# Editing an antibody Fv against a Gemmata obscuriglobus DUF4258 protein

The starting antibody Fv covered a mixed surface of the DUF4258 domain-containing protein from Gemmata obscuriglobus: an acidic stretch near the N-terminus and a helical face bearing aromatic and charged side chains. All structures and binding changes described here were computed, not measured.

Target sequence: MTTFKVHEQHEDRDDAMVLEAETPRHAADEYARRFIRRELERWGPQVICPDYVILVRRPGGRPTRFVAYPTPGGDVAVRTIPD

Starting design: VH: EVQLQQSGPELEKPGASVKISCMASGYDFTYLPMNWVKQSNGKSLEWIGNIHPASGVSRYNQKFKDKATLTVDKSSSTAYMQLKSLTSEDSAVYYCARSNFVPERGYYLRYWGQGTSVTVSS VL: DIVMTQSPATLSVTPGDRVSLSCRASQSISSNLHWYQQKSHESPRLLIKYATESVIPSRFSGSGSGSDFTLSINSVEPEDVGVYYCQNSYDDVYTFGSGTKLEIK

The two are predicted to dock like this:
């Protein structure tokens, strides 16, 4: 388990959500489940279009980038973005 | 830098409508909600509502539900608020303000426009 | 709606004073409380987010959670003159306090 800092690219880095996860991917998945799903419910699916980019950081590290997208079941999934 | 530039002062008669604008720059307009706030008598602040530019979905303070209509134009990065059936009680300064937020902690109003004065005279 | 009650309505102080401004919510709002400063002829400016998190390093600090919140100024300067507002964001309906006017004696 590692402590990650996670935020959407337009949010303040100091507002990053602190998540315990085994990998950056798992941290991004948890962020999508806890936050992005609620935003889709609140504002509709267009809020993650065309791209909703999440930045995931290890302590002192460079961010790993993920994009969030809706799934057929109404959940939100993430995938890695090439640099 | 993030900037919110509002349209100029309005002078209207009772019963008229007014539409004021808030042009955003320095960020992707579609990513964060835009809010509108009324300031009466130079002091009292009231949240009117907000709109997410990506979807056009809006939310209102019930007090303003029948007074204000919030819209956006994504192509010009501009949010609009229309006030209808104006009375002297609508005379105020109106601000647009962009939200920031942290999941489960709510939204705060990070950036504010310069304000638009609306005066309703008889 | 969650009612935000600020006190005092006006606070007259001498430069160098340490002062506290009170904001009370009509129900628990956890730490979903923000503080804004508005100087004469200006738009409101965010000072403190989430009750305690300073946006601008300064003499301002915030404390409290639940329903009772305090904005503290550890040494008032003449430039601090203005009106201070608290704002709740606990649910989807935001409400502001009536403001505390800070003035120099």
């Amino acid at each position: 388990m590692t402590t990650f800092k996670v935020h959407e690219q337009h949010e303040d880095r100091d507002d990053a959500m602190v998540l315990e996860a085994e990998t950056p991917r798992h941290a991004a998945d948890e962020y999508a489940r806890r936050f992005i799903r609620r935003e889709l419910e609140r504002w509709g699916p267009q809020v993650i279009c065309p791209d909703y980019v999440i930045l995931v950081r290890r302590p002192g590290g460079r961010p790993t980038r993920f994009v969030a997208y809706p799934t057929p079941g109404g959940d939100v999934a993430v995938r890695t973005i090439p640099d | 830098e993030v900037q919110l530039q509002q349209s100029g002062p309005e002078l209207e008669k009772p019963g008229a409508s007014v539409k004021i604008s808030c042009m955003a720059s320095g960020y992707d307009f579609t990513y964060l909600p835009m809010n509108w706030v009324k300031q009466s008598n130079g002091k009292s602040l009231e949240w009117i509502g907000n709109i997410h530019p990506a979807s056009g979905v809006s939310r209102y303070n019930q007090k303003f539900k029948d007074k204000a209509t919030l819209t956006v134009d994504k192509s010009s990065s501009t949010a609009y608020m229309q006030l209808k059936s104006l009375t002297s009680e609508d005379s105020a300064v109106y601000y647009c303000a962009r939200s920031n937020f942290v999941p489960e902690r709510g939204y705060y109003l990070r950036y504010w426009g310069q304000g638009t004065s609306v005066t309703v005279s008889s | 709606d969650i009612v935000m009650t600020q006190s005092p309505a006006t606070l007259s102080v001498t430069p160098g004073d340490r002062v506290s401004l009170s904001c009370r919510a009509s129900q628990s709002i956890s730490s979903n409380l923000h503080w804004y400063q508005q100087k004469s002829h200006e738009s409101p400016r965010l000072l403190i987010k989430y009750a305690t998190e300073s946006v601008i390093p300064s003499r301002f600090s915030g404390s409290g959670s639940g329903s009772d919140f305090t904005l503290s100024i550890n040494s008032v300067e003449p430039e601090d003159v203005g009106v201070y507002y608290c704002q709740n964001s606990y649910d989807d309906v935001y409400t502001f306090g009536s403001g505390t006017k800070l003035e120099i004696k």

Binder residues are marked HC (heavy chain) or LC (light chain) and numbered sequentially along each chain, not by an antibody scheme. Unmarked residues belong to the target. Each trial was compared with the baseline, the best design up to that point.

## Trial 1: HC N50F, H52V and F101Y

Together, HC N50F, H52V and F101Y probably left the binder holding the target far less tightly. Originally, HC N50 and HC H52 in CDR-H2 lay against W43, the histidine also reaching V47, while HC F101 in CDR-H3 touched E39 and hydrogen-bonded to E11 through its backbone. The variant could not be placed reliably, so no single edit could be blamed.

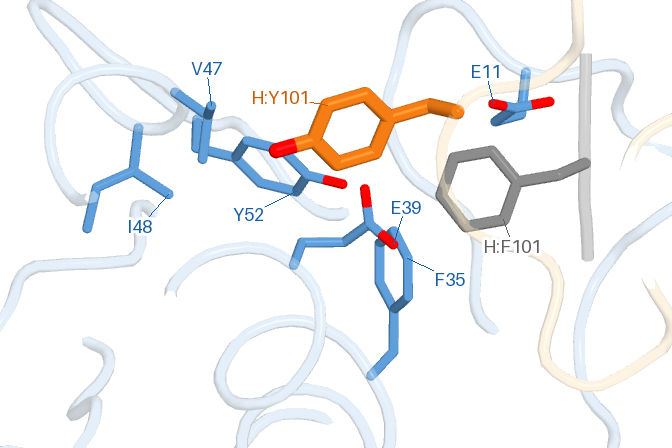
HC F101Y is overlaid on the earlier design's pose near target E11, F35 and E39, with the old side chain gray, the new one orange and target residues blue. Dashes in these pictures mark polar contacts in a single prediction; the text follows the consensus of the predictions, so the two can differ.

## Trial 2: HC E104D

The HC E104D variant was predicted to keep the baseline's affinity. The shorter CDR-H3 side chain exchanged a salt bridge with R34 for contact with F35, suggesting that the bridge was dispensable. The baseline was retained.

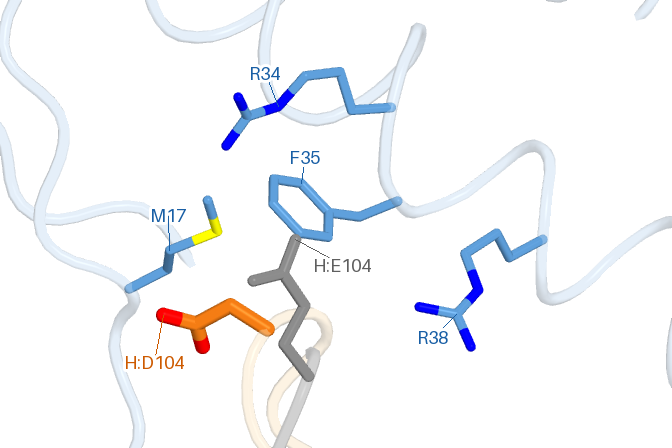
HC E104D is shown with target M17, R34, F35 and R38.

## Trial 3: HC N100D

HC N100D likely disfavored complex formation in the model. The CDR-H3 asparagine had grazed E11 and D12, whereas aspartate made no lasting contact, and neighboring HC F101 lost its hold on E11 and E39. Repulsion from the acidic stretch was a plausible cause.

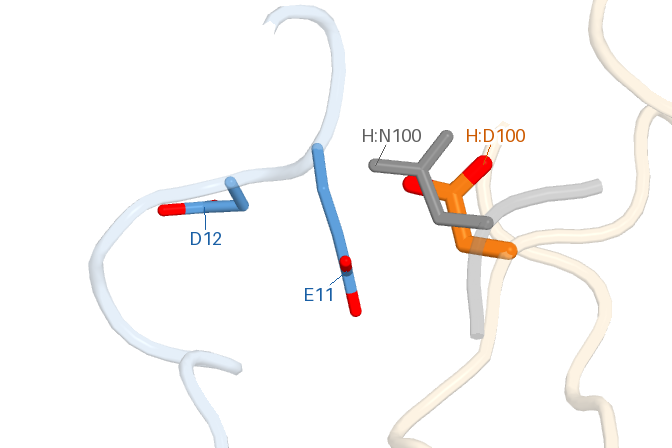
HC N100D is shown with target E11 and D12.

## Trial 4: HC H52D

Relative to the baseline, HC H52D was predicted to be detrimental to binding. Aspartate still met W43 but lost V47 and brought a negative charge near E39. HC S55 also lost its hydrogen bond to the W43 backbone. A carboxylate appeared ill suited to this nonpolar patch bordered by an acid.

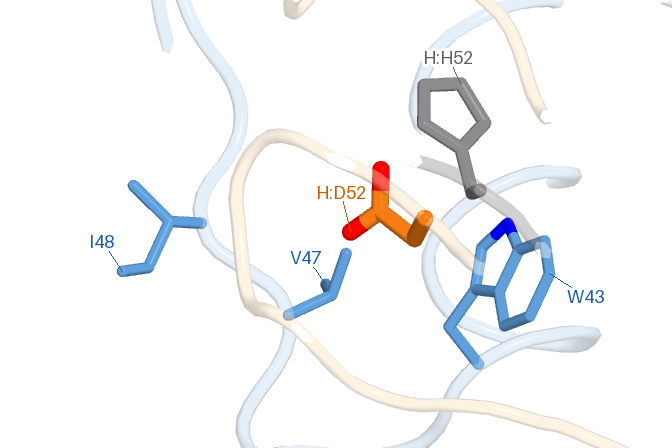
HC H52D is shown with target W43, V47 and I48.

## Trial 5: HC D28A, S58T and R110K

The predicted effect of HC D28A, S58T and R110K on binding was positive. In CDR-H1, HC A28 kept the contact with H10, and in CDR-H3, HC K110 kept the salt bridge to D12. HC position 58 made no persistent contact before or after. Removing an acid near an acidic surface may have helped, as may the loss of a close approach between LC E53 and D15, but the edits were not separated. All three entered the baseline.

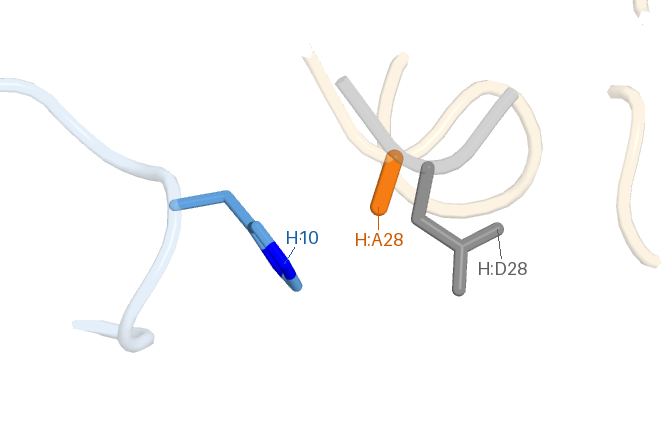
HC D28A is shown with target H10.

## Trial 6: HC H52F

With HC H52F, modelled binding suffered. Phenylalanine touched W43 and V47 as histidine had, but HC A54 lost V47 and HC R59 lost its hydrogen bond to the R42 backbone. The larger ring may have nudged CDR-H2 out of place.

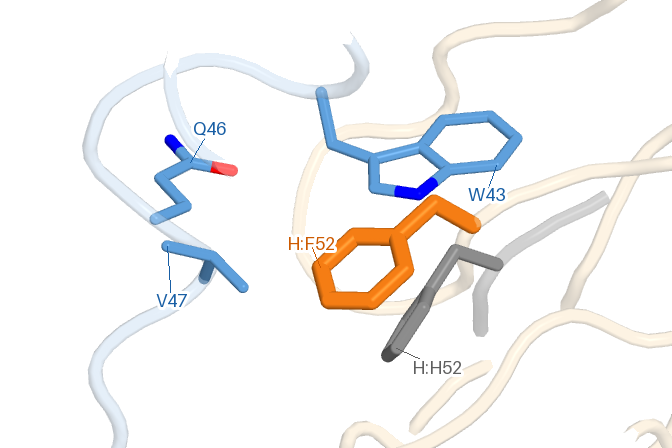
HC H52F is shown with target W43, Q46 and V47.

## Trial 7: HC P103E

HC P103E was expected to leave the binder holding the target about as tightly. The CDR-H3 proline had rested against M17, Y31 and F35. Glutamate instead formed a salt bridge with R42 and a backbone hydrogen bond to E39, while LC D92 lost its own bridge to R42. The gains and losses apparently cancelled, and the edit was not kept.

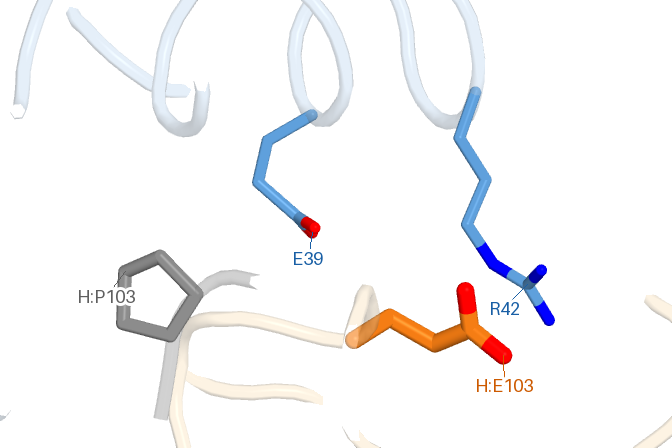
HC P103E is shown with target E39 and R42, the old binder overlaid on the new pose.

## Trial 8: HC A54N

The HC A54N variant was predicted to lose affinity. This CDR-H2 position traded nonpolar contact with V47 for a hydrogen bond to the Q46 backbone, and HC R59 lost its bond to R42. The new bond perhaps failed to repay the cost of stripping water from an amide.

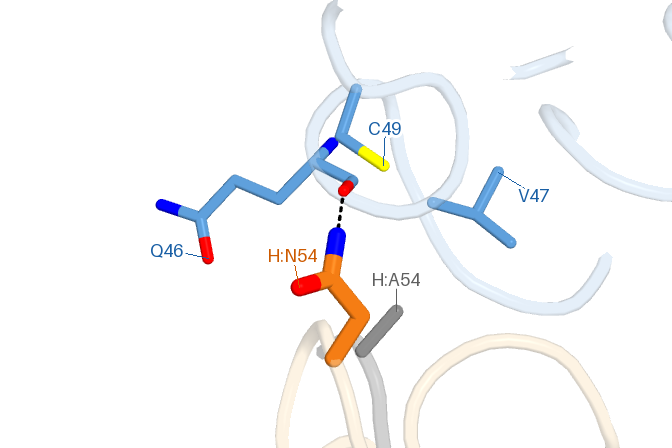
HC A54N is shown with target Q46, V47 and C49.

## Trial 9: HC S55L

HC S55L likely disfavored the modelled complex. The CDR-H2 serine had touched Q46 and hydrogen-bonded to the W43 backbone. Leucine lay against Q46 and V47, but the binder shifted and HC A54 lost V47, suggesting that the side chain was too large for the site.

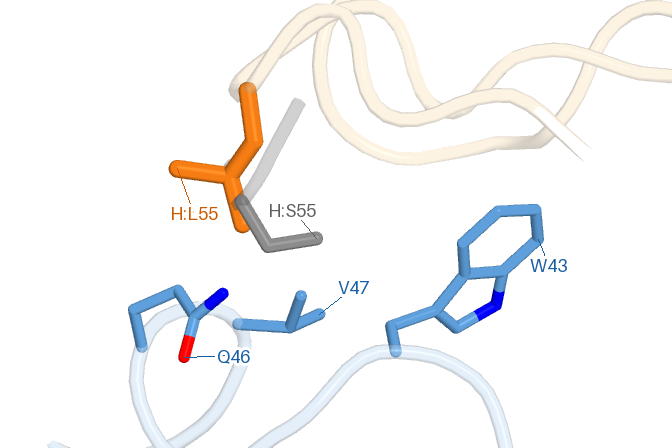
HC S55L is shown with target W43, Q46 and V47.

## Trial 10: HC R59L, HC V102H and LC D92S

HC R59L, HC V102H and LC D92S were together predicted to be neutral for binding. HC R59 lost its backbone-directed hydrogen bond to R42 and LC D92 its salt bridge, both replacements only brushing that residue. HC H102 touched D15 as valine had. Relief of repulsion between HC R59 and R42, and a new backbone bond from HC P103 to R38, may have offset the losses. The baseline stood.

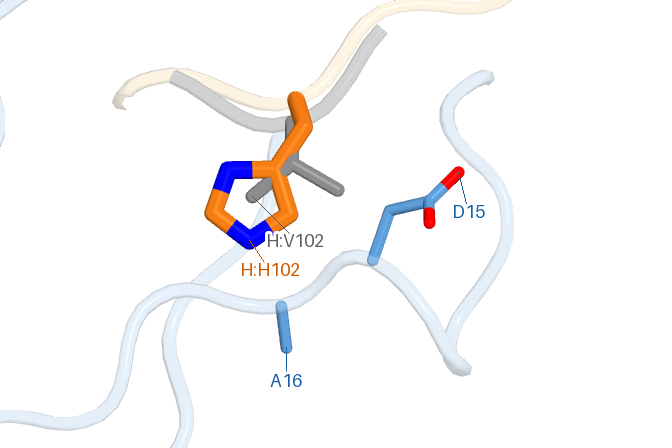
HC V102H is shown with target D15 and A16.

## Trial 11: HC H52Y

The computed effect of HC H52Y on binding was negative. Tyrosine kept W43, but both it and HC A54 lost V47. As with aspartate and phenylalanine, the replacement disturbed how CDR-H2 met V47, implying that histidine's size and polarity fitted best.

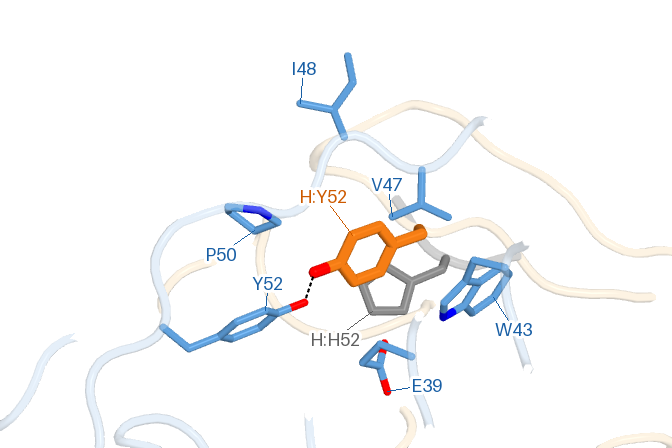
HC H52Y is shown with surrounding target residues, including E39, W43 and V47.

## Trial 12: HC L32F

With HC L32F, predicted binding improved. The CDR-H1 leucine had scarcely reached E11, whereas phenylalanine lay against both H10 and E11. HC F101 gained contact with E8 and regained its backbone bond to E11, although HC V102 and HC P103 lost contacts. The broad ring seemed to fill underused space, and the edit was carried forward.

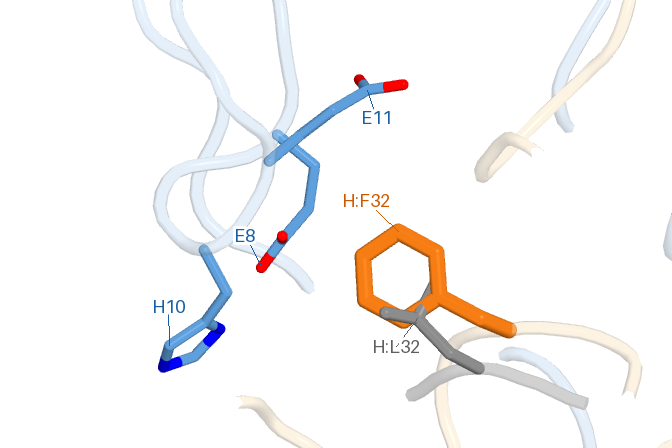
HC L32F is shown with target E8, H10 and E11.

## Trial 13: HC A28Q, S55I and K110H

HC A28Q, S55I and K110H were expected to leave the binder holding the target much less tightly. HC Q28 only skimmed H10, and HC I55 exchanged serine's hydrogen bond for contact with V47. HC H110 lost lysine's salt bridges to D12 and D15, and the binder moved. Removing that charge was a plausible cause, as was bulk at HC position 55, but neither was isolated here.

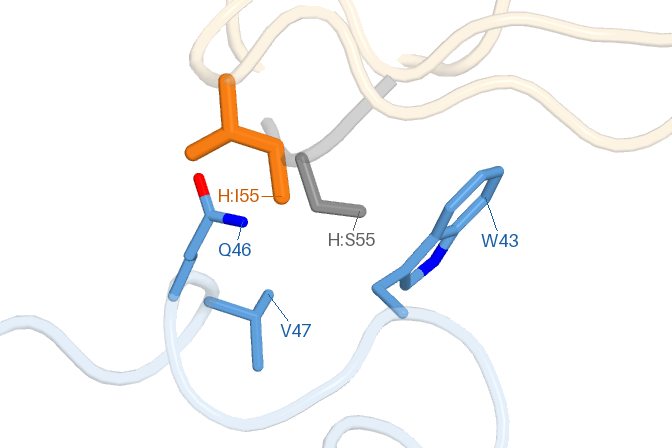
HC S55I is shown with target W43, Q46 and V47.

## Trial 14: HC P33D, HC Y107R and LC Y94W

The variant with HC P33D, HC Y107R and LC Y94W was predicted to lose much of its affinity. HC D33 paired with R42 in place of proline's contact with W43. HC R107 lost tyrosine's hydrogen bonds to E39 and W43, and LC W94 lost a faint contact with R42. The binder shifted, and new salt bridges apparently could not compensate for the weakened grip around W43.

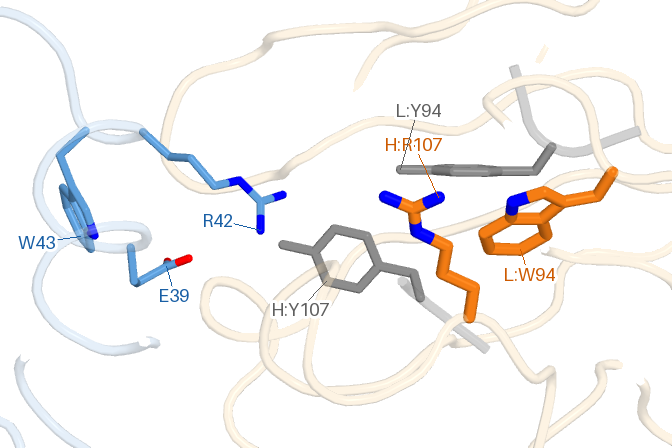
HC Y107R and LC Y94W are shown with target E39, R42 and W43.

## Trial 15: HC S55V

HC S55V likely favored complex formation in the model. Like leucine and isoleucine, valine gave up the hydrogen bond to W43 and lay against Q46 and V47, but it did so without displacing the binder. HC Y107 also gained contact with R42. The site therefore seemed to reward a compact nonpolar side chain, and the edit joined the baseline.

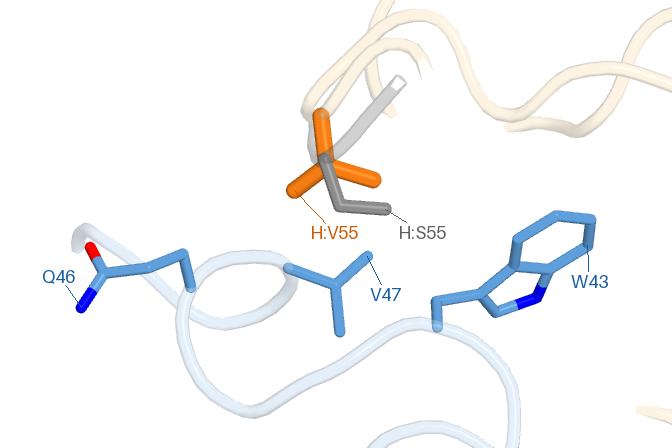
HC S55V is shown with target W43, Q46 and V47.

## Trial 16: HC I51V, Y107S and Y111R

HC I51V, Y107S and Y111R were predicted to be jointly detrimental. None of the new residues held the target. HC I51 had only grazed W43, but the two CDR-H3 tyrosines had supplied hydrogen bonds, HC Y107 to E39 and W43 and HC Y111 to D12. Losing these probably mattered, although the individual shares were unknown.

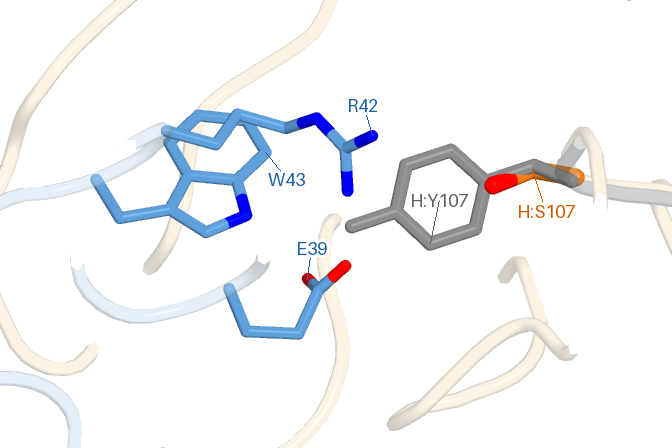
HC Y107S is shown with target E39, R42 and W43.

## Trial 17: HC E104D

Retested on the current baseline, HC E104D had a neutral predicted effect. Both acids touched M17 and F35, so side-chain length again seemed to matter little. Glutamate was retained.

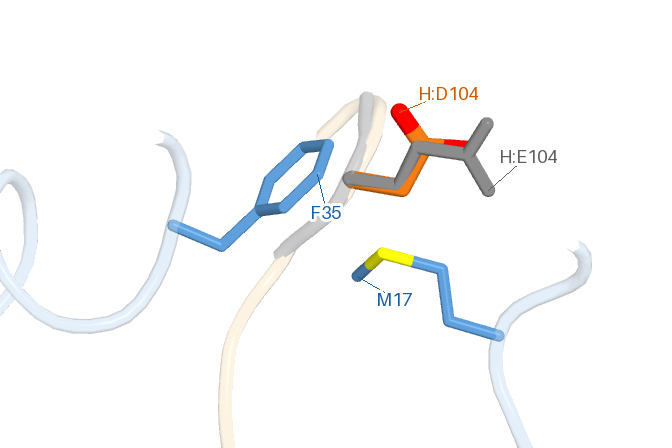
HC E104D is shown with target M17 and F35.

## Trial 18: HC V102A

With HC V102A, modelled binding improved. Alanine kept valine's contacts with F35 and E39 but lost Y31. HC P103 gained a backbone hydrogen bond to R42, and HC E104 formed a salt bridge with R34. The smaller side chain may have let CDR-H3 settle against the helix, and the edit was kept.

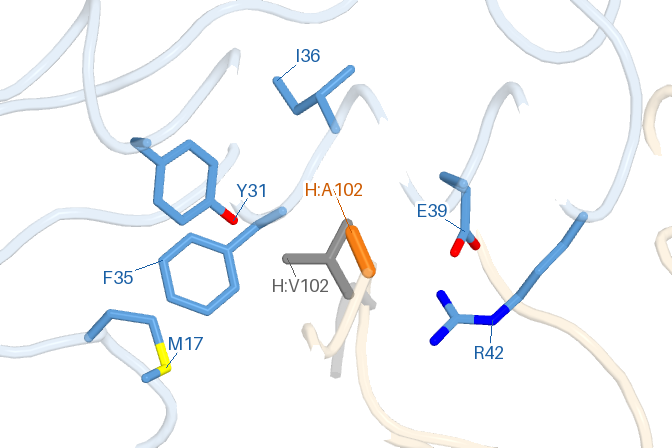
HC V102A is shown with nearby target residues, including Y31, F35, E39 and R42.

## What the predictions favored

The best design carried HC D28A, L32F, S55V, S58T, V102A and R110K. It was predicted to bind far better than the start, with a confidently modelled interface.

Final design: VH: EVQLQQSGPELEKPGASVKISCMASGYAFTYFPMNWVKQSNGKSLEWIGNIHPAVGVTRYNQKFKDKATLTVDKSSSTAYMQLKSLTSEDSAVYYCARSNFAPERGYYLKYWGQGTSVTVSS VL: DIVMTQSPATLSVTPGDRVSLSCRASQSISSNLHWYQQKSHESPRLLIKYATESVIPSRFSGSGSGSDFTLSINSVEPEDVGVYYCQNSYDDVYTFGSGTKLEIK

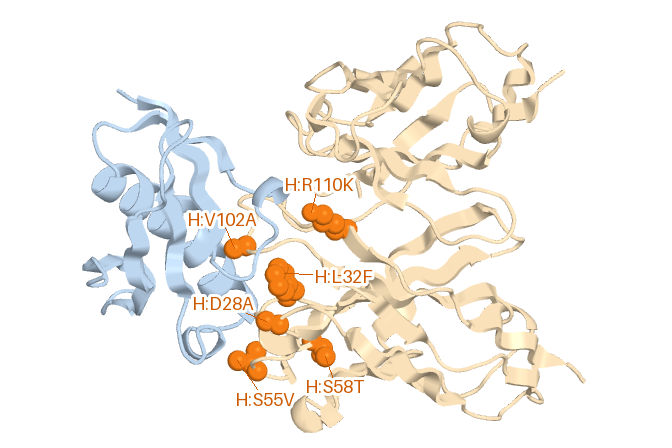
The whole final complex is shown with the target pale blue, the binder pale orange and the side chains that differ from the start as orange spheres.

Around W43, Q46 and V47, the predictions favored a close fit from modest side chains: histidine at HC 52, alanine at HC 54 and valine at HC 55, with HC P33 also against W43. HC Y107 linked W43 to E39, and both variants lacking it fared worse, though each carried other edits.

Along the N-terminal stretch, the predictions favored aromatic rings and positive charge. HC Y31, HC F32 and HC F101 covered E8, H10 and E11, while HC K110 and LC K49 engaged the aspartates among D12, D14 and D15. Against F35 and E39, alanine at HC 102 was preferred to valine. Either acid served at HC 104, and salt bridges to R34 and R42 appeared exchangeable.

The predictions argued against acids at HC 52 or HC 100, larger rings at HC 52, asparagine at HC 54, and side chains bulkier than valine at HC 55.